Scientist: The target is the plasmid stabilization system protein ParE from an unclassified Lachnospiraceae, possibly just one domain of it. Its sequence is: MVYDKYDVILSPLAYEDLDNIYNGVLQVSQDLDTAKEYLAALKEKILGLEDNPQIHPIRKYGIFANKGYRYTDYKKYTIIFKILDDTKEVLVITICLTSADV

The starting design is a 91-residue minibinder: SLKDIFISLFKELLKAPGIDREAIKIGLEFIENIDDDEFLKALREYAEEEDEEALEKHADEIKKAINSDDPQLRNEAAQFLKLVYYAAKNQ

The two are predicted to dock like this:
């Protein structure tokens, strides 16, 4: 079995989502290091999709349900992505709040 | 047309609670000023549907999400419409 790594690519919306998350964490924490560490950890989670992205479940709820989108969570955020097998790419579509934010 | 249907969805979303209205207004203005072929290409990129009837059905699902009591569904509808905007903008 040939083992391949995927190239992880962010959509323009996903870049905007990261900026909004950074600013939101900064506003709540009032601490630059906290916001930077949060964003760095989130980016590291996203980069982890380069390895075996297919282990992550198919999205079964909402607008992205049953359209081939997959998801994984980081804290209160859901990372929605799809696998482009032809080019060996993972396209991160958006990063949005989960409904369970308590 | 599909573009007219989606323009209506953008306008409905502007009335929904908990939506970043400025971002949706920007997307609506842009989509209103591109031709139908440019819009359809952008829509197909993220809808996973080629057939216009299936795309109209997807538009109905988005409309239901916009009018839902579930704020997560309303937010997902907004994110999908913003994806279409970004796809069209970056063509």
């Amino acid at each position: 079995m040939v083992y391949d790594k995927y190239d992880v690519i962010l959509s323009p919306l996903a870049y905007e989502d990261l900026d909004n998350i950074y600013n939101g964490v900064l506003q709540v924490s009032q601490d630059l290091d906290t916001a930077k560490e949060y964003l760095a950890a989130l980016k590291e989670k996203i980069l982890g999709l380069e390895d075996n992205p297919q282990i992550h479940p198919i999205r079964k709820y909402g607008i992205f349900a049953n359209k081939g989108y997959r998801y994984t969570d980081y804290k209160k955020y859901t990372i929605i992505f799809k696998i482009l097998d032809d080019t060996k790419e993972v396209l991160v579509i958006t990063i949005c709040l989960t409904s369970a934010d308590v | 047309s599909l573009k007219d249907i989606f323009i209506s969805l953008f306008k409905e979303l502007l009335k929904a609670p908990g939506i970043d209205r400025e971002a949706i207004k920007i997307g609506l203005e842009f989509i209103e000023n591109i031709d139908d072929d440019e819009f359809l290409k952008a829509l197909r990129e993220y809808a996973e549907e080629e057939d216009e009837e299936a795309l109209e059905k997807h538009a109905d699902e988005i409309k239901k999400a916009i009018n839902s009591d579930d704020p997560q569904l309303r937010n997902e509808a907004a994110q999908f419409l913003k994806l279409v905007y970004y796809a069209a903008k970056n063509q």

How does it sit?

Colleague: Mainly along its fifth helix. There, binder Glu76 forms a salt bridge with target Arg59, Phe80 packs against the target's Ile63 and Phe64 loop, and Lys82 and Tyr86 engage target Glu16. Helices 3 and 4 and the loop between them add flanking contacts. These structures and all the binding changes are computed predictions, not observations.

Scientist: What does the first step, Y46F with Q79S, do?

Colleague: It is predicted to be neutral, so the starting design remains the working design. Binder position 46 loses its contacts with target Tyr69 and Ile93. Ser79 keeps glutamine's hydrogen bond to target Thr94 but no longer reaches Leu13 or Asp17. A new bond from binder Gln72 to the target's Ser99 backbone may compensate.

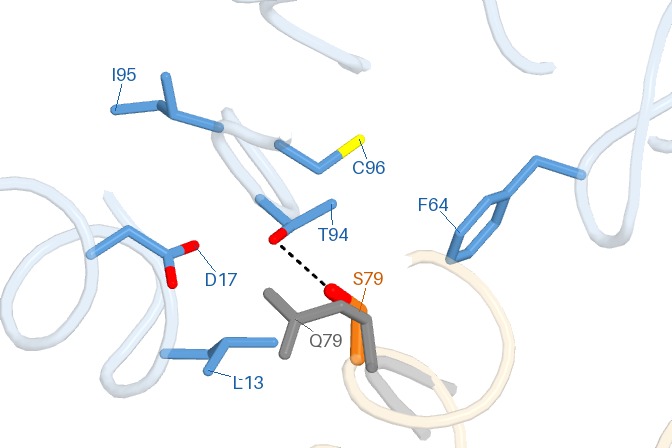
Q79S near target Leu13, Asp17 and Thr94, with the old side chain gray, the new one orange and target residues blue. Only one of the repeated predictions is pictured each time, with dashes for its possible hydrogen bonds; the text goes by what most predictions agree on, which may be fewer bonds.

Scientist: And I62L, A65L and L73R together?

Colleague: A large predicted loss. Leu65 still packs against target Ile63, but Leu62 only grazes it, and Arg73 gives up leucine's contact with target Gly62. The binder shifts, breaking the salt bridge from its Glu48 to target Lys82. The reshaped side chains may fit this loop poorly.

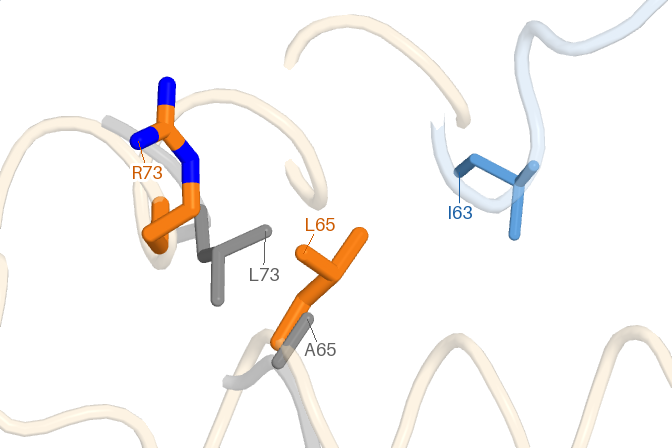
L73R and A65L with target Ile63, the old binder laid onto the new pose.

Scientist: What about E48D, E76D and Y86F?

Colleague: They are predicted to be strongly deleterious, with no reliable placement of the binder. Aspartate keeps the charge but is shorter, so it may not reach target Lys82 from position 48, or Arg59 from 76. Phe86 also lacks the hydroxyl that bonded to target Glu16.

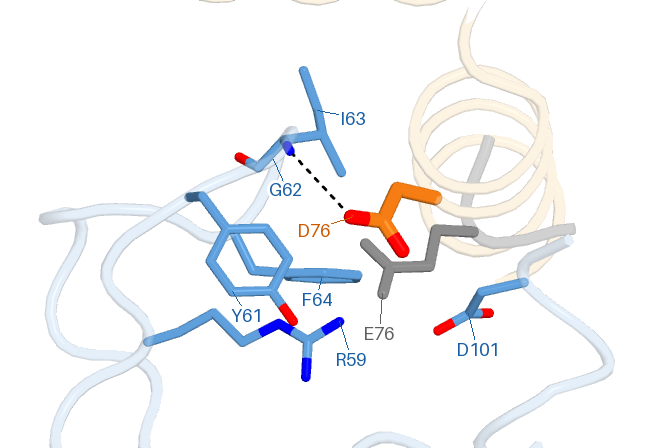
E76D with target Arg59, Ile63 and Phe64.

Scientist: How do E49L, L73F and E76Q fare?

Colleague: The predicted loss is large, and the binding mode is uncertain. Glutamine has glutamate's length but no charge, so it cannot preserve the salt bridge to target Arg59. That is a plausible cause, though the other substitutions may contribute.

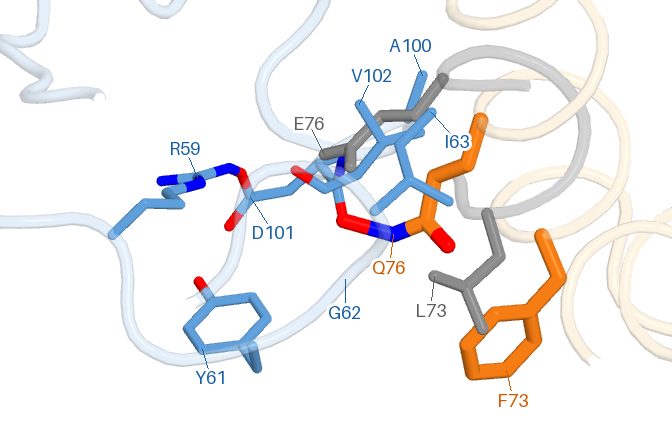
E76Q and L73F with target Arg59, Tyr61, Gly62 and Ile63.

Scientist: Next is E48Q, L73K and Q79N.

Colleague: That gives a large predicted loss, without a trustworthy pose. Gln48 removes the charge that paired with target Lys82, Lys73 puts a charge where leucine met target Gly62, and Asn79 shortens the side chain linking target Asp17 and Thr94. Their effects cannot be separated.

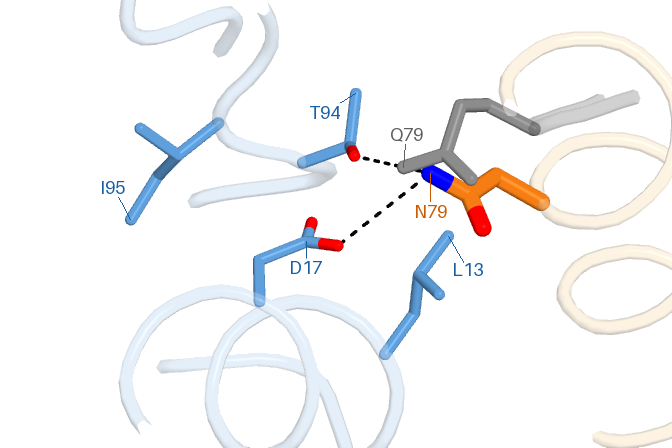
Q79N with target Leu13, Asp17 and Thr94.

Scientist: What comes of Q72S, L83I and N90I?

Colleague: The combination is predicted to be strongly deleterious, and no dependable complex emerges. Binder Leu83 nestles among target Leu13, Phe64 and Ile93, where isoleucine, branching nearer the backbone, may fit badly. Ser72 may also fall short of target Thr98 and Ser99.

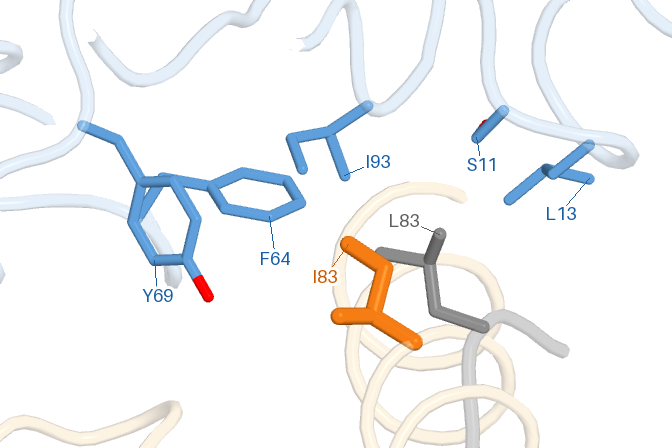
L83I with target Leu13, Phe64 and Ile93.

Scientist: And F6Y with E48K?

Colleague: A predicted gain, and this becomes the working design. Lys48 gives up the salt bridge to target Lys82 but packs against target Tyr69 as well as Lys67, so that bridge appears dispensable. Lysine's long hydrocarbon stem may suit this surface. Position 6 has no steady target contact before or after, though it could act through the fold.

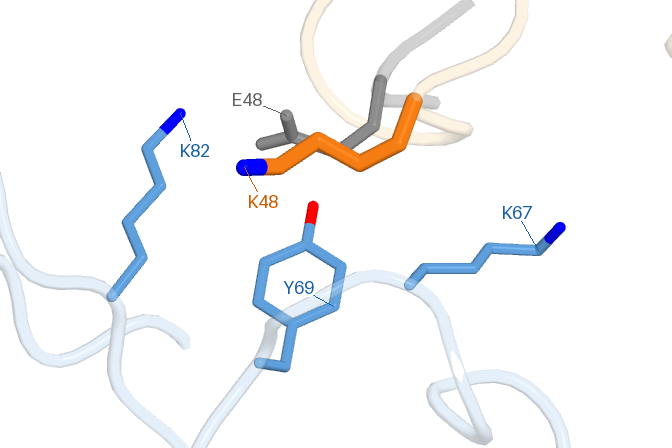
E48K with target Lys67, Tyr69 and Lys82.

Scientist: What do E49N and L73F do on that background?

Colleague: They bring a predicted loss. In the working design, binder Glu49 forms a salt bridge with target Lys67, which neutral asparagine loses, although binder Glu50 takes it up. Phe73 loses leucine's contact with target Gly62, so a bigger hydrophobic group does not ensure better packing.

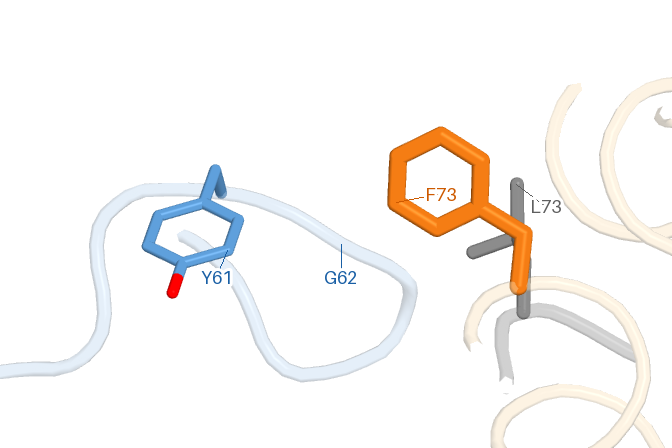
L73F with target Tyr61 and Gly62.

Scientist: How about G27A with F30G?

Colleague: The pair is predicted to be beneficial and is carried forward. Both lie in binder helix 2, with no steady target contact before or after. Binder Lys48 gains a hydrogen bond to the target's Lys67 backbone, but the contacts don't explain how these distant changes help.

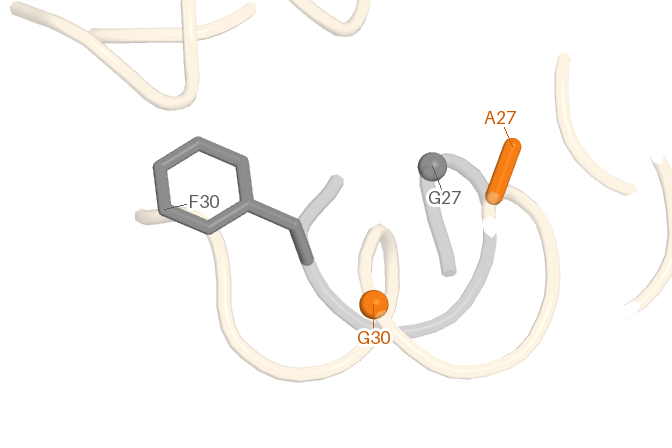
G27A and F30G, with no target residue close enough to be drawn.

Scientist: Then E49R, E76K and N90D?

Colleague: There is a large predicted loss, with no credible pose. Two charges are reversed: binder positions 49 and 76 had paired with target Lys67 and Arg59, and would now be expected to repel them. Binder Asn90 only brushed target Pro12.

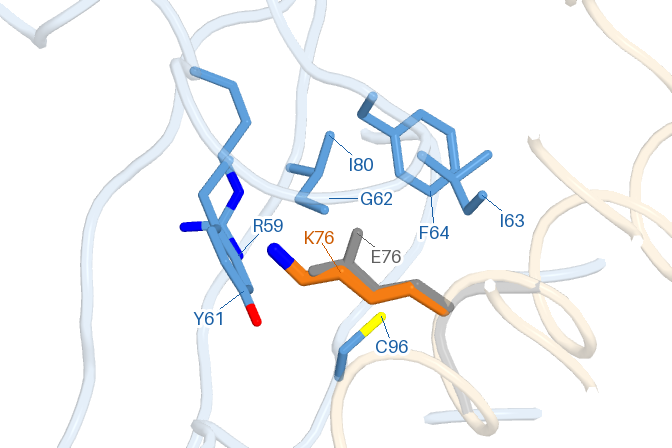
E76K with target Arg59, Ile63 and Phe64, the variant laid onto the earlier design's pose.

Scientist: What happens with Q72E, E76D and F80L?

Colleague: They are predicted to be strongly deleterious, leaving the binder's position unresolved. Asp76 again shortens the reach toward target Arg59, and Leu80 removes the ring lying against target Ile63 and Phe64. Glu72 also lacks the amide group that could donate a hydrogen bond to the target's Ser99 backbone.

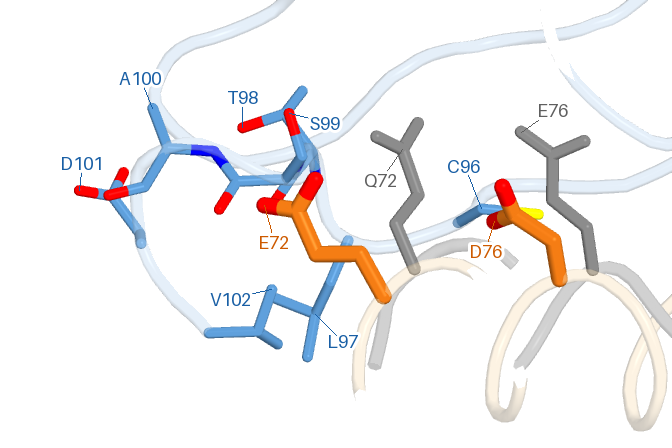
E76D and Q72E with target Thr98 and Ser99, the variant laid onto the earlier design's pose.

Scientist: And H58L with E76Y?

Colleague: A large predicted loss, with no convincing placement. Binder His58 only skims target Ile63 and Lys67, whereas Glu76 holds Arg59 and hydrogen-bonds to the Ile63 backbone. That makes the bulky, uncharged tyrosine the likelier cause.

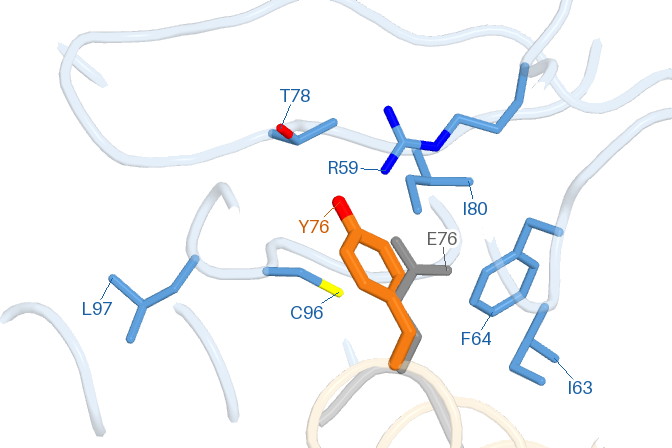
E76Y with target Arg59, Ile63 and Phe64, the variant laid onto the earlier design's pose.

Scientist: What is the result of E61I and L73F?

Colleague: The predicted loss is large, and the pose is unreliable. Binder Glu61 has only a glancing contact with target Ile63, while Leu73 now packs against target Tyr61 and Gly62. Phenylalanine may fit poorly there, but it retained a pose alongside E49N, so Ile61 or the altered background probably matters too.

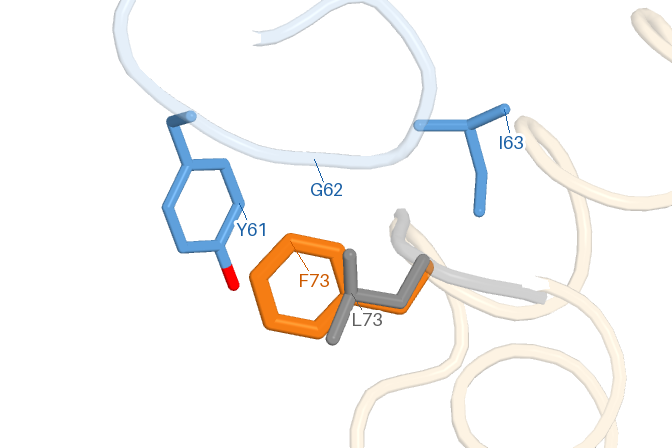
L73F with target Tyr61, Gly62 and Ile63, the variant laid onto the earlier design's pose.

Scientist: How does L73A with Y86F compare?

Colleague: It is predicted to be strongly deleterious. Small Ala73 loses the packing against target Tyr61 and Gly62. Phe86 still rests on target Leu13 and Glu16 but cannot hydrogen-bond to the latter. Binder Glu76 and Gln79 lose packing too, suggesting that the whole helix sits less snugly.

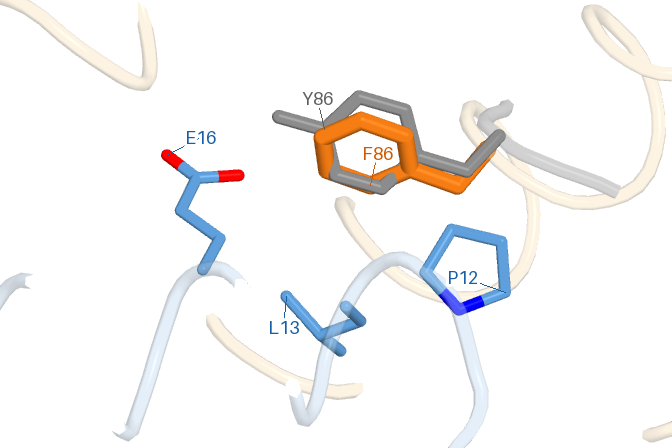
Y86F with target Pro12, Leu13 and Glu16.

Scientist: And L73V with Q79F?

Colleague: These give a large predicted loss and no well-defined complex. Phenylalanine cannot replace glutamine's hydrogen bonds to target Asp17 and Thr94, and may crowd that polar spot. Valine offers less reach than leucine toward target Tyr61 and Gly62.

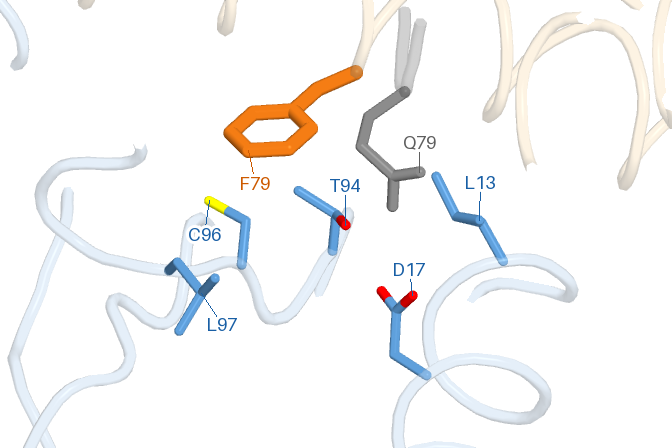
Q79F with target Leu13, Asp17 and Thr94.

Scientist: What about Y46F, K48M and F80L?

Colleague: The predicted loss is large. Phe46 keeps tyrosine's contacts here, and Met48 keeps lysine's packing but loses its hydrogen bond to the target's Lys67 backbone. Leu80 hardly reaches target Ile63, and both it and binder Leu83 lose Phe64. This thinner hydrophobic center is a plausible cause.

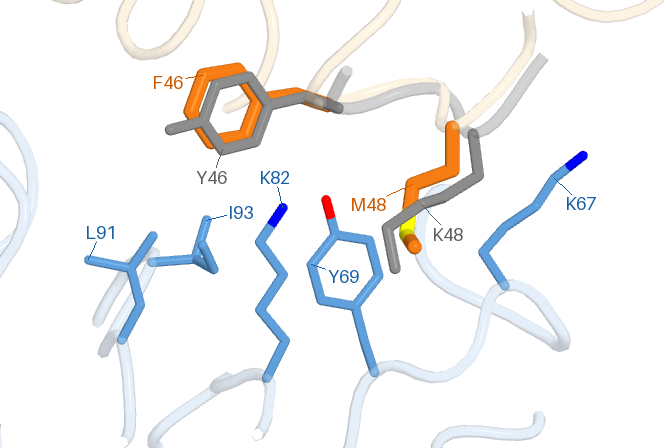
Y46F and K48M with target Lys67, Tyr69 and Ile93.

Scientist: Next, Y46L and L73T.

Colleague: They are predicted to be strongly deleterious. Leu46 keeps the main-chain hydrogen bond to target Tyr69, which needs no particular side chain, but loses the ring's packing against Ile93. Shorter, more polar Thr73 loses target Tyr61 and Gly62. Both flanks seem to give up hydrophobic contact.

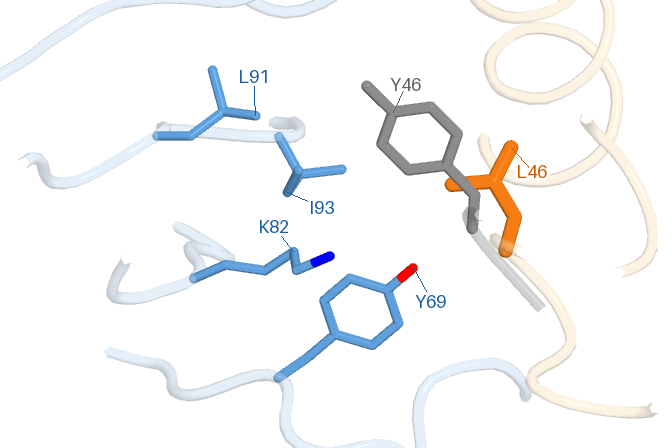
Y46L with target Tyr69 and Ile93.

Scientist: What do Q72H and E76M give?

Colleague: A large predicted loss, with the binding mode in doubt. Methionine could pack against target Ile63, but it cannot form glutamate's salt bridge to Arg59. His72 may also fail to reproduce glutamine's bond to the target's Ser99 backbone.

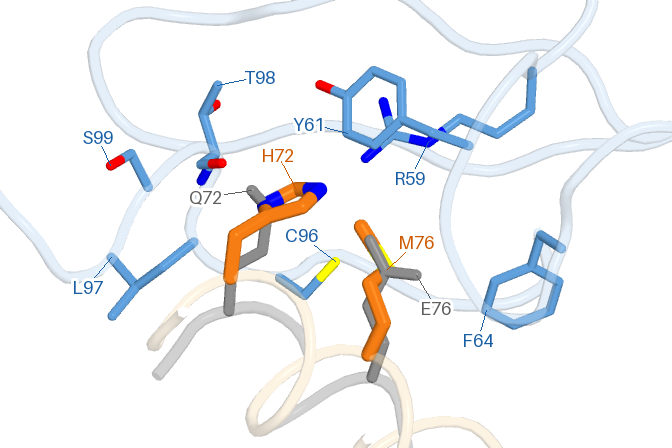
Q72H and E76M with target Arg59, Thr98 and Ser99.

Scientist: And H58L, N75Q and V84I?

Colleague: They yield a predicted gain and join the working design. Asn75 scarcely met target Cys96 and Leu97, but the longer Gln75 packs against Cys96 and hydrogen-bonds to the Leu97 backbone. Leu58 packs against target Lys67, which histidine only skimmed, while position 84 still makes no steady target contact. The new contacts may outweigh the lost salt bridges from binder Glu45 and Glu49 and the lost Lys48 hydrogen bond, though no single substitution can be credited.

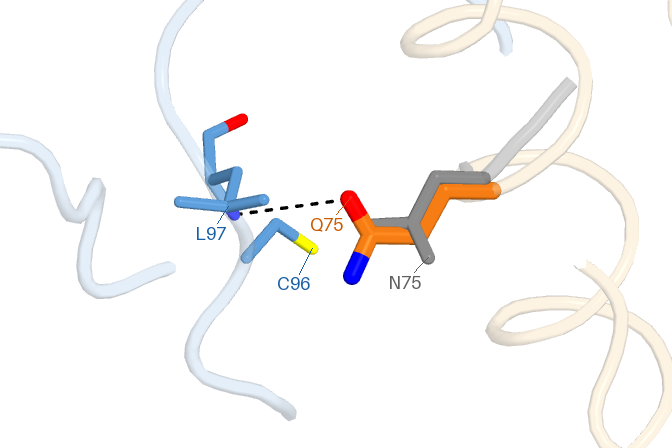
N75Q with target Cys96 and Leu97.

Scientist: Which design is best overall?

Colleague: That last one, carrying F6Y, G27A, F30G, E48K, H58L, N75Q and V84I. It shows a large predicted gain over the start, with a confidently modelled interface. Its sequence is: SLKDIYISLFKELLKAPGIDREAIKIALEGIENIDDDEFLKALREYAKEEDEEALEKLADEIKKAINSDDPQLRQEAAQFLKLIYYAAKNQ

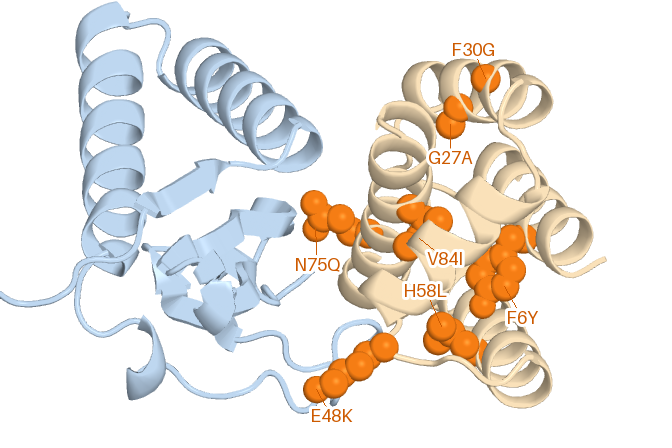
The final complex, with the target pale blue, the binder pale orange and side chains that differ from the start as orange spheres.

Scientist: So what does this target want from a binder?

Colleague: The predictions favor a helix that combines close packing with well-placed polar groups. They favor glutamate at binder position 76 for target Arg59, and leucine at 73 near target Tyr61 and Gly62, although that leucine's contact is not steady in the final design. Every replacement at either position comes with a predicted loss, always alongside other substitutions.

The hydrophobic center appears to want an aromatic ring at 80 against target Ile63 and Phe64, and leucine at 83 against Ile93. Binder Lys82 and the hydroxyl of Tyr86 suit target Glu16. Position 79 seems to need a hydrogen-bonding side chain for target Thr94, with glutamine retained and serine tolerated. Glutamines at 72 and 75 reach the target's stretch from Cys96 to Ser99.

On the flank, the predictions favor a ring at 46 against target Ile93, and Lys48 and Leu58 against target Lys67, where nearby salt bridges seem expendable. They argue against shortening, neutralizing or reversing the charge of Glu76, shrinking Phe80, or putting a bulky nonpolar group at 79.